The target is 6-carboxy-5,6,7,8-tetrahydropterin synthase, or possibly one domain of it, and the binder is a helical miniprotein of 85 residues.

Target sequence: MTVIAKTIEINMGHRLPNHNSKCRNLHGHRYKIEVGVQGELISSKGSSDEGMIIDFGDLKKIMVEIIDDVYDHGLVLSNEDHNLIQFLENPANGVKTKLVVVDFIPTVENLTRHWHDLLKPKLEEKKILLKYVKTWETPTCFAVYEDED

Starting binder: GKEERENYLKQILKFAGIDEDIAKKAVKVFEEVEDEEDQVDFVQFVLNKIILTDPEEENEELEELLEKLEEAAENGESLTKDAFQ

The two are predicted to dock like this:
């Protein structure tokens, strides 16, 4: 079965609040997220998408809606990070942050699984099987989450 | 006020673990900014630089940003301009 994949990139800040190194400091990464999918080939003869599993533009729209629109140029923090969250939500300073609070420690492993779980039902609505999500936190460090099958 | 925004700036730099000499420069340049909107924008630009930059490059890129902000302040330029986005 053919797997096709699309990548997007976002800039996102985070920290690991319990870490004993520089990862506890607030910082950013340029994340690259790859989504691999399978499905039946479109058989509509003469259509613009004949022979495709899904148009890459349509796949990109789903990825942008779920990941880019929510997280890009933002800051993702665990809900356990009370002090930093309270600090960033102080309206008296006029400074604003696109803040996403999650119920897990925002490691690349957990972010990858999280994005997989958000993408899966959207792809299933289009009868597309999500095979994996692969996320680079740096050019050389990545996590892959894939369904068991 | 300015004192509250300066304290907020200091806390951002602390959360980010920015090198002490660069953090002191940031506060020194901020103290030269008199316009309230420019003060908010200054802090916003520093925060954005921190959250959008890899940790290995963070101190260097922040220092470069501070040099640009200091030059703009010395020339009487508004920091609310899109040039710093």

The target's site includes strand residues such as Gly13, His27 and Gly28, the loop residue Leu26, and a hydrophobic patch around helical Phe87 and loop residue Val95. All structures and binding changes here are computed by a model, and none is measured. Each step makes replacements in the working design, the best binder so far, and is compared with it.

## Step 1: positions 43 and 56

Q: What do Val43→Ile and Glu56→Asp do?

A: Predicted binding is about the same, so neither is kept. In helix 3, isoleucine rests against target Val95 as valine does, its extra carbon finding no new partner. Neither acid at position 56, in helix 4, makes a steady contact.

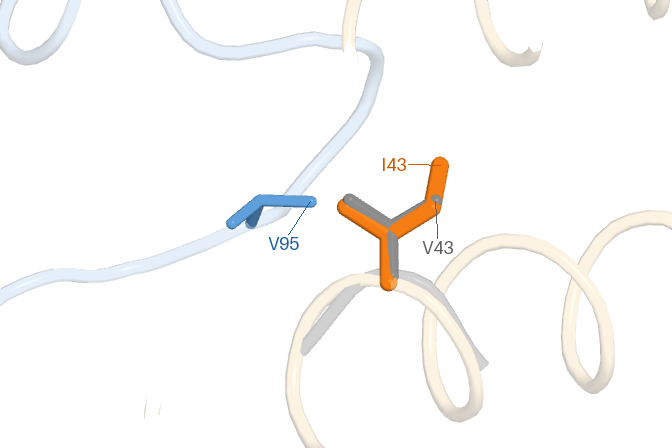
Val43→Ile beside target Val95, with the old side chain gray, the new one orange and target residues blue. Here and below, any dashes link polar atoms that lie close in one sampled model; the description keeps to bonds found in a majority of the models.

## Step 2: positions 47, 51 and 54

Q: What follows from Leu47→Tyr, Ile51→Ala and Asp54→Asn?

A: The design ranks far worse and is dropped. Tyr47 reaches target Thr97, but the small Ala51 loses target Leu75, and its backbone hydrogen bond moves from target Gly13 to Gly28. Loop residue 54 likewise switches from target Arg30 to Gly28, and binder Tyr8, Ile50 and Pro55 lose contacts. Removing hydrophobic bulk at 51 is a plausible cause, though not an isolated one.

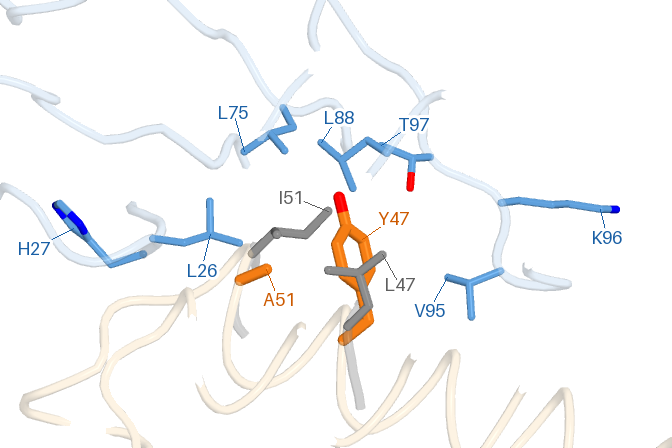
Ile51→Ala and Leu47→Tyr near target Leu26, Leu75 and Thr97.

## Step 3: positions 12 and 35

Q: How do Ile12→Leu and Asp35→Thr fare?

A: The ranking holds level, and the working design stays. Leucine, an isomer of isoleucine, still meets target Phe87 from helix 1, and loop position 35 has no steady partner. Binder Ile51 changes neighbors and binder Tyr8 loses its hydrogen bond, at no apparent net cost.

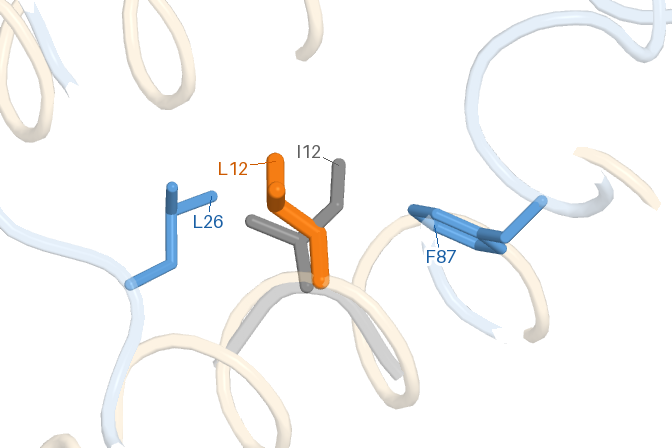
Ile12→Leu with target Leu26 and Phe87.

## Step 4: positions 8 and 44

Q: What happens with Tyr8→Phe and Gln44→Arg?

A: Computed binding falls sharply, and both are discarded. Phe8 keeps the ring contacts and adds target Leu88, but has no hydroxyl to bond with the backbone of target Phe87. Arg44 gives up glutamine's hydrogen bond to the backbone of target Lys96. Since step 3 tolerates losing the Tyr8 bond, position 44 may bear part of the blame.

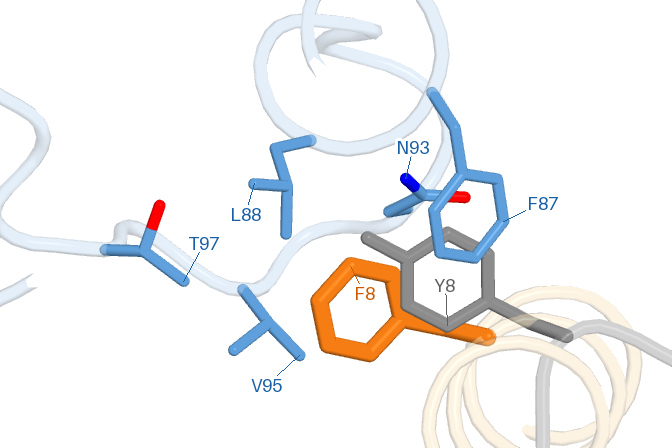
Tyr8→Phe among target Phe87, Leu88, Asn93 and Val95.

## Step 5: positions 51 and 55

Q: Where do Ile51→His and Pro55→Tyr lead?

A: The variant comes out far behind in the prediction and is set aside. The model cannot place it reliably, so only the old contacts offer clues. Ile51 lies against target Leu26 and Leu75, where a polar ring may fit poorly. Pro55 sits against target His27 and His29, where tyrosine could be too bulky.

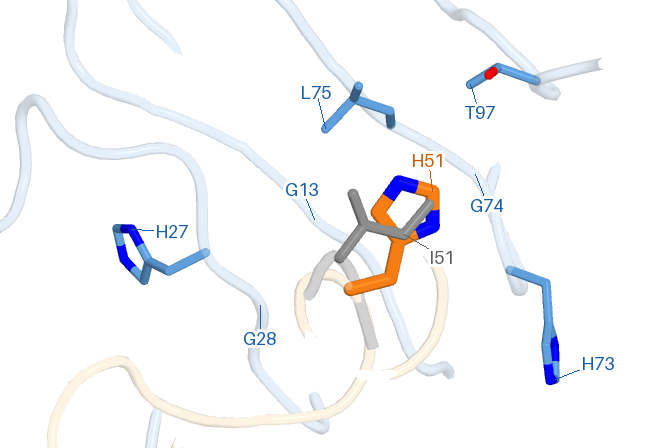
Ile51→His near target Gly13, His73 and Leu75.

## Step 6: positions 8 and 50

Q: What is the effect of Tyr8→Val and Ile50→Asp?

A: Predicted affinity is much lower, with no dependable docking arrangement, and neither is retained. Valine probably cannot span target Phe87, Asn93 and Val95 as tyrosine does. Aspartate puts a charge where isoleucine meets the nonpolar target Leu26. Either could be responsible.

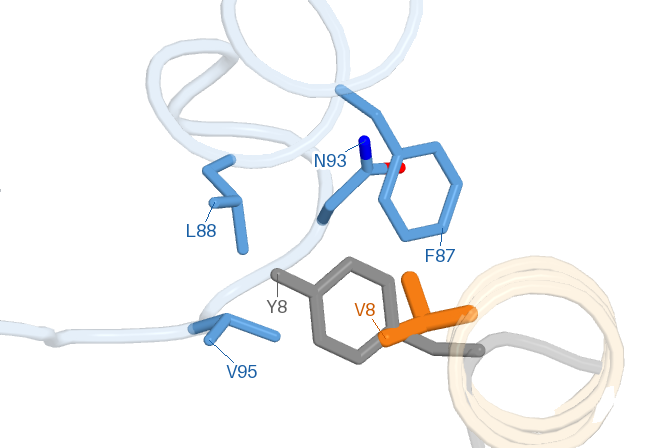
Tyr8→Val facing target Phe87, Asn93 and Val95.

## Step 7: positions 15, 56 and 61

Q: What comes of Phe15→Tyr, Glu56→Asp and Glu61→Ala?

A: The variant ranks better and becomes the working design, with all three replacements. Tyr15 preserves the ring's contacts with target Arg15, Leu84 and Phe87, and the backbone bond to target Leu26. Asp56 forms a salt bridge with target Lys22, binder Glu58 now touches target His27, and Ala61 has no steady partner. The opposite charges may help, but Asp56 makes no such bridge in step 1, so it cannot take the credit alone.

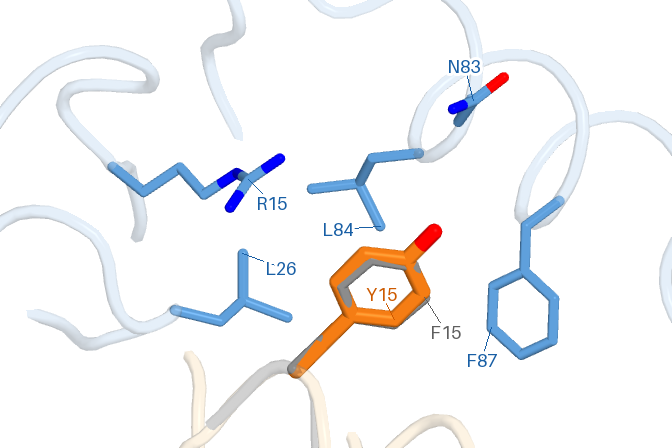
Phe15→Tyr beside target Arg15, Leu84 and Phe87.

## Step 8: positions 1, 15 and 40

Q: How does the binder respond to Gly1→His, Tyr15→Leu and Val40→Gln?

A: Predicted binding is much weaker, so the working design stands. Leu15 keeps target Leu84 and Phe87 but loses target Arg15, whose flat charged group can pair well with an aromatic ring. Polar Gln40 only grazes target Gly94, where valine sits snugly. Position 1 has no steady contact, making the other two the likelier causes.

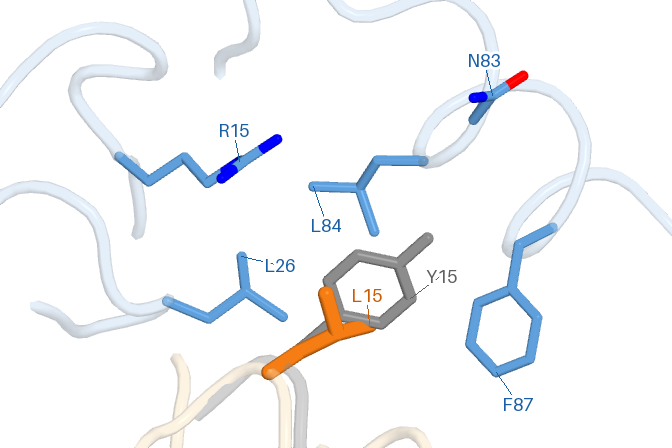
Tyr15→Leu with target Arg15, Leu26, Leu84 and Phe87.

## Step 9: positions 32 and 52

Q: What do Glu32→Lys and Leu52→Met bring?

A: Computed binding is essentially unchanged, and neither is adopted. Flexible, nonpolar methionine takes over leucine's contacts with target Asn11 and His73. The charge reversal in helix 2 involves no steady target contact.

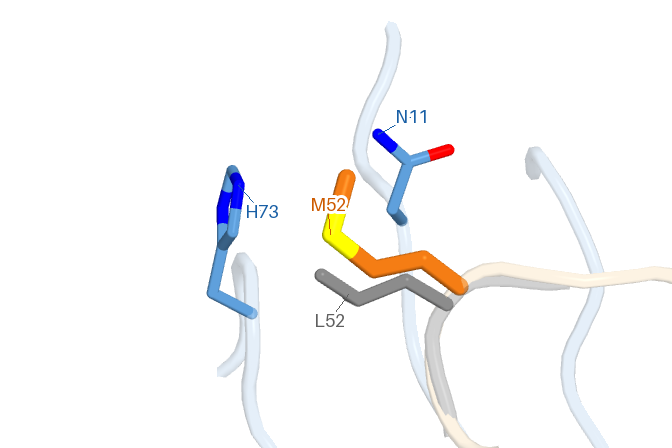
Leu52→Met next to target Asn11 and His73.

## Step 10: positions 38 and 40

Q: What results from Asp38→Asn and Val40→Ile?

A: The prediction is roughly a tie, leaving the working design in place. Ile40 covers target Gly94 as valine does, suggesting that either branched, nonpolar side chain suits this bare stretch of backbone. Position 38 has no steady partner before or after.

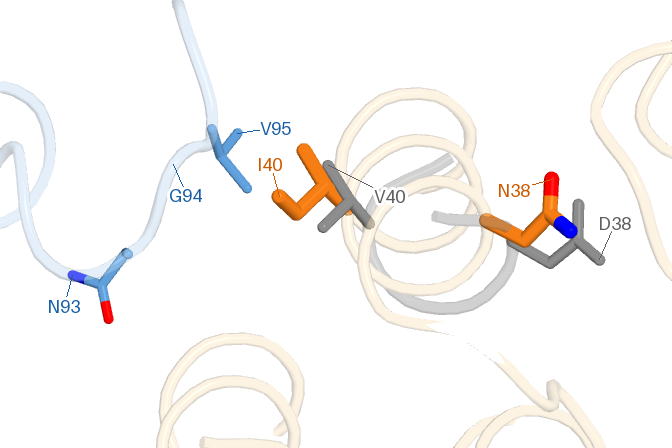
Val40→Ile and Asp38→Asn with target Asn93, Gly94 and Val95.

## Step 11: positions 52 and 54

Q: How do Leu52→Met and Asp54→Leu work together?

A: Computed binding goes down steeply, and the pair is dropped. Met52 keeps the contacts it has in step 9, where it is tolerated, which points to Leu54. Yet leucine lies against target His29, which aspartate only brushes, so the contacts do not explain the loss.

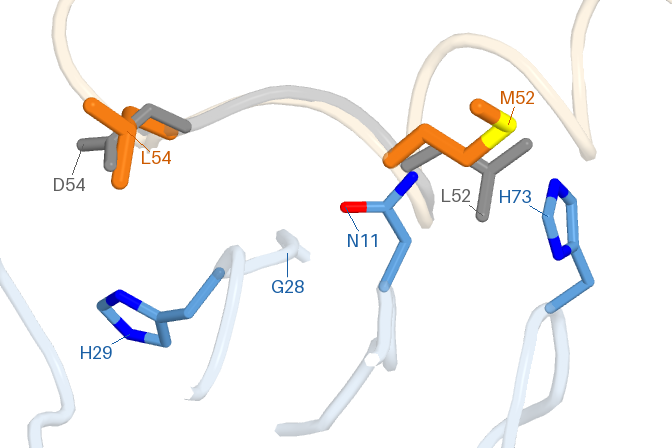
Leu52→Met and Asp54→Leu along target Asn11, Gly28, His29 and His73.

## Step 12: positions 12, 52 and 82

Q: What happens after Ile12→Leu, Leu52→Glu and Asp82→Glu?

A: Predicted affinity stays about level, and nothing is carried forward. Leu12 still touches target Phe87, while position 82 has no steady contact. Glu52 keeps target Asn11 but loses His73, and several other contacts shift. With polar neighbors, position 52 apparently need not be hydrophobic.

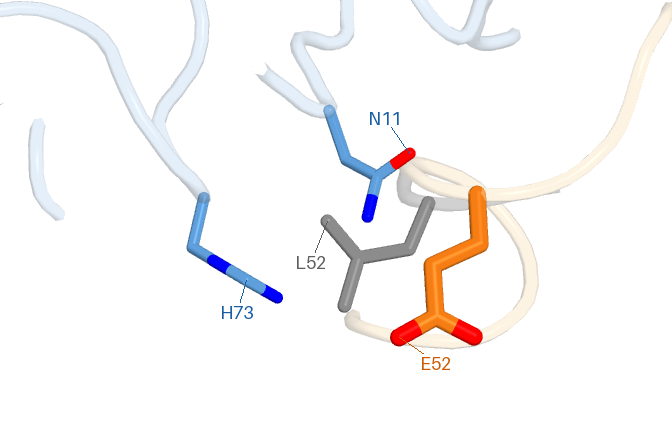
Leu52→Glu near target Asn11 and His73.

## Step 13: positions 44 and 50

Q: What do Gln44→Arg and Ile50→Val change?

A: The design ranks worse and is not kept. Arg44 leans on target Val95 instead of bonding to the backbone of target Lys96, whose positive side chain may also disfavor arginine. The shorter Val50 scarcely reaches target Leu26. New contacts from binder Leu47 and Ile51 evidently do not compensate.

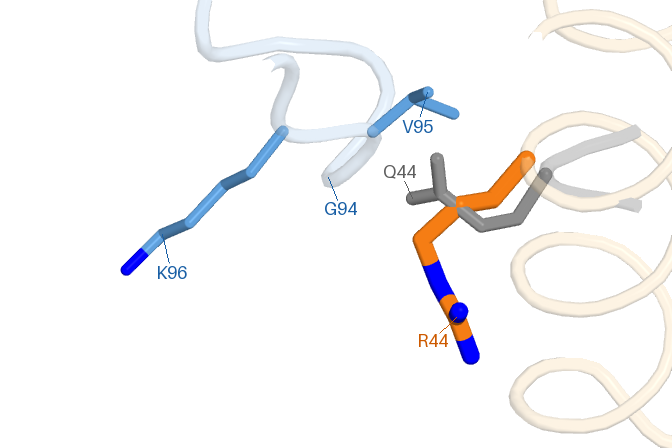
Gln44→Arg beside target Gly94, Val95 and Lys96.

## Step 14: positions 19 and 58

Q: Where do Asp19→Ser and Glu58→Met leave the design?

A: It comes out ahead in the prediction, and both join the working design. Met58, in helix 4, meets target His27 as glutamate does, and an uncharged, sulfur-containing chain may suit that ring better. Loop position 19 has no steady contact, and binder Ile51 loses its backbone bond to target Gly13. With no new partner gained, the reason remains uncertain.

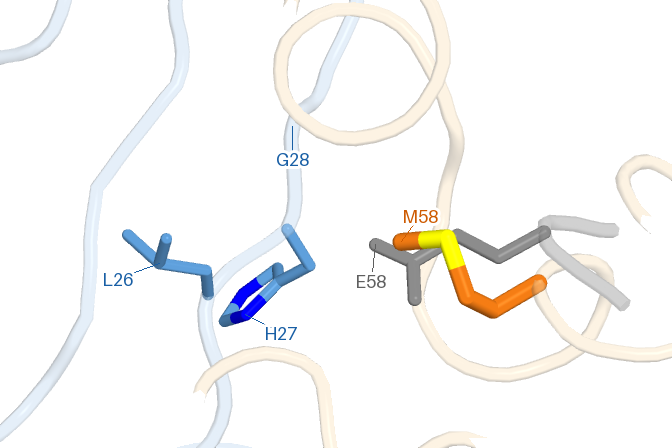
Glu58→Met with target Leu26, His27 and Gly28.

## Step 15: positions 16, 50 and 51

Q: What follows Ala16→Lys, Ile50→Val and Ile51→Val?

A: Predicted binding is far weaker, the model settles on no reliable placement, and all three are discarded. Shortening both isoleucines may loosen their fit against target Leu26, Gly13 and Leu75. Lysine also brings length and charge close to target Asn25 and Leu26, where alanine may simply fit better.

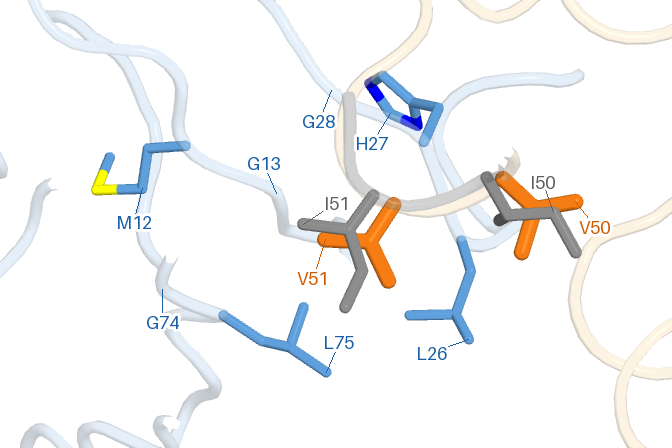
Ile51→Val and Ile50→Val, laid onto the earlier design's pose, near target Gly13, Leu26 and Leu75.

## Step 16: positions 12 and 71

Q: What is the outcome of Ile12→Leu and Glu71→Val?

A: The ranking hardly moves, so the working design stays. Leucine again substitutes against target Phe87, and position 71 in helix 4 has no steady partner. Binder Tyr15 loses its packing with target Leu26 without evident penalty.

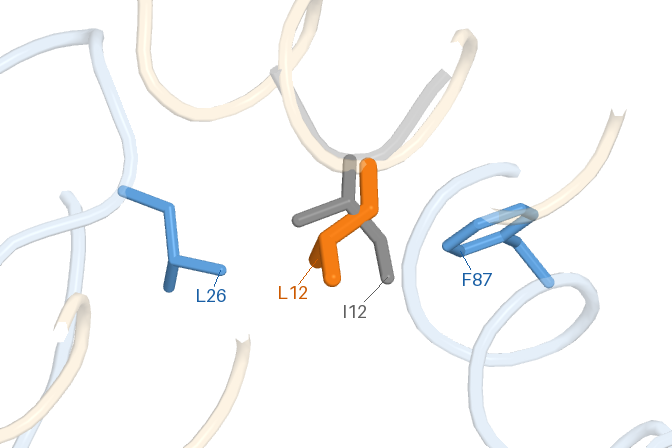
Ile12→Leu beside target Phe87 and Leu26.

## Step 17: positions 44 and 52

Q: How does the design fare with Gln44→Leu and Leu52→Val?

A: It ranks far worse, and neither is kept. Leu44 touches target Val95 but has no amide to bond with the backbone of target Lys96. Val52 loses target His73, and binder Tyr8, Tyr15 and Val40 also lose contacts. Because step 12 tolerates losing His73, position 44 is the stronger suspect, although valine's poor fit in helices could contribute.

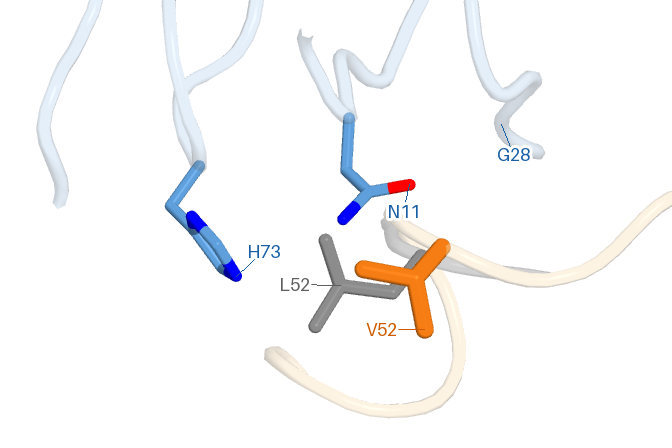
Leu52→Val with target Asn11, Gly28 and His73.

## Step 18: positions 52 and 54

Q: What about Leu52→Met with Asp54→Pro?

A: Predicted affinity is about the same, and the working design is retained. Met52 touches only target Asn11. Pro54 loses aspartate's backbone bond to target Gly28, while binder Ile51 regains its own to target Gly13. Position 54 therefore seems not to need a charge, and compact proline may suit this loop better than the leucine of step 11.

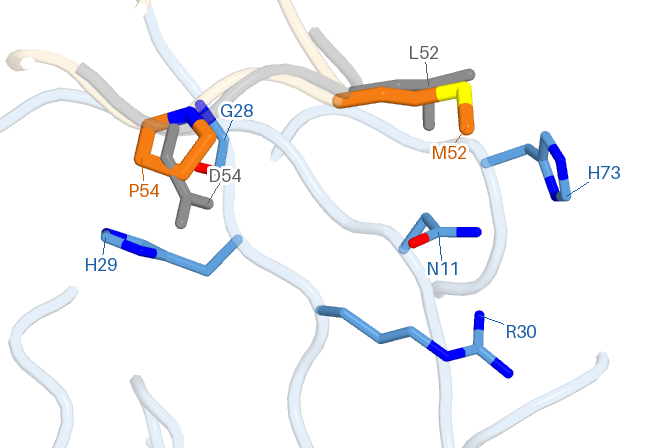
Leu52→Met and Asp54→Pro near target Asn11, Gly28, His29 and His73.

## What the target wants

The best design overall comes from step 14 and carries Phe15→Tyr, Asp19→Ser, Glu56→Asp, Glu58→Met and Glu61→Ala. It ranks better than the start, and the model is confident of its interface.

Final binder: GKEERENYLKQILKYAGISEDIAKKAVKVFEEVEDEEDQVDFVQFVLNKIILTDPDEMNEALEELLEKLEEAAENGESLTKDAFQ

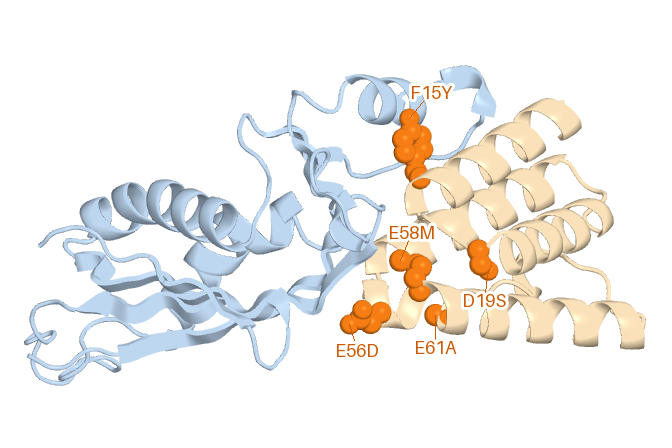
The whole final complex, with the target pale blue, the binder pale orange and side chains that differ from the start as orange spheres.

Because replacements come in groups, preferences at single positions are inferences. In binder helix 1, the predictions favor tyrosine at 8 and an aromatic ring at 15, with isoleucine or leucine at 12, all gathered around target Phe87. In helix 3, they favor valine or isoleucine at 40 and 43, against target Gly94 and Val95, and glutamine at 44 to bond with the backbone of target Lys96. Isoleucines at 50 and 51 cover target Leu26, Gly13 and Leu75, while position 52 accepts leucine, methionine or glutamate.

Further along, binder Thr53 and Asp54 bond to the backbone of target Gly28, and binder Pro55 meets target His27 and His29. The best predicted combination adds an acid at 56 facing target Lys22 and methionine at 58 against target His27.

The predictions argue against shrinking the rings at 8 and 15, replacing Gln44 with arginine or leucine, making 50 or 51 smaller or polar, and putting leucine at 54.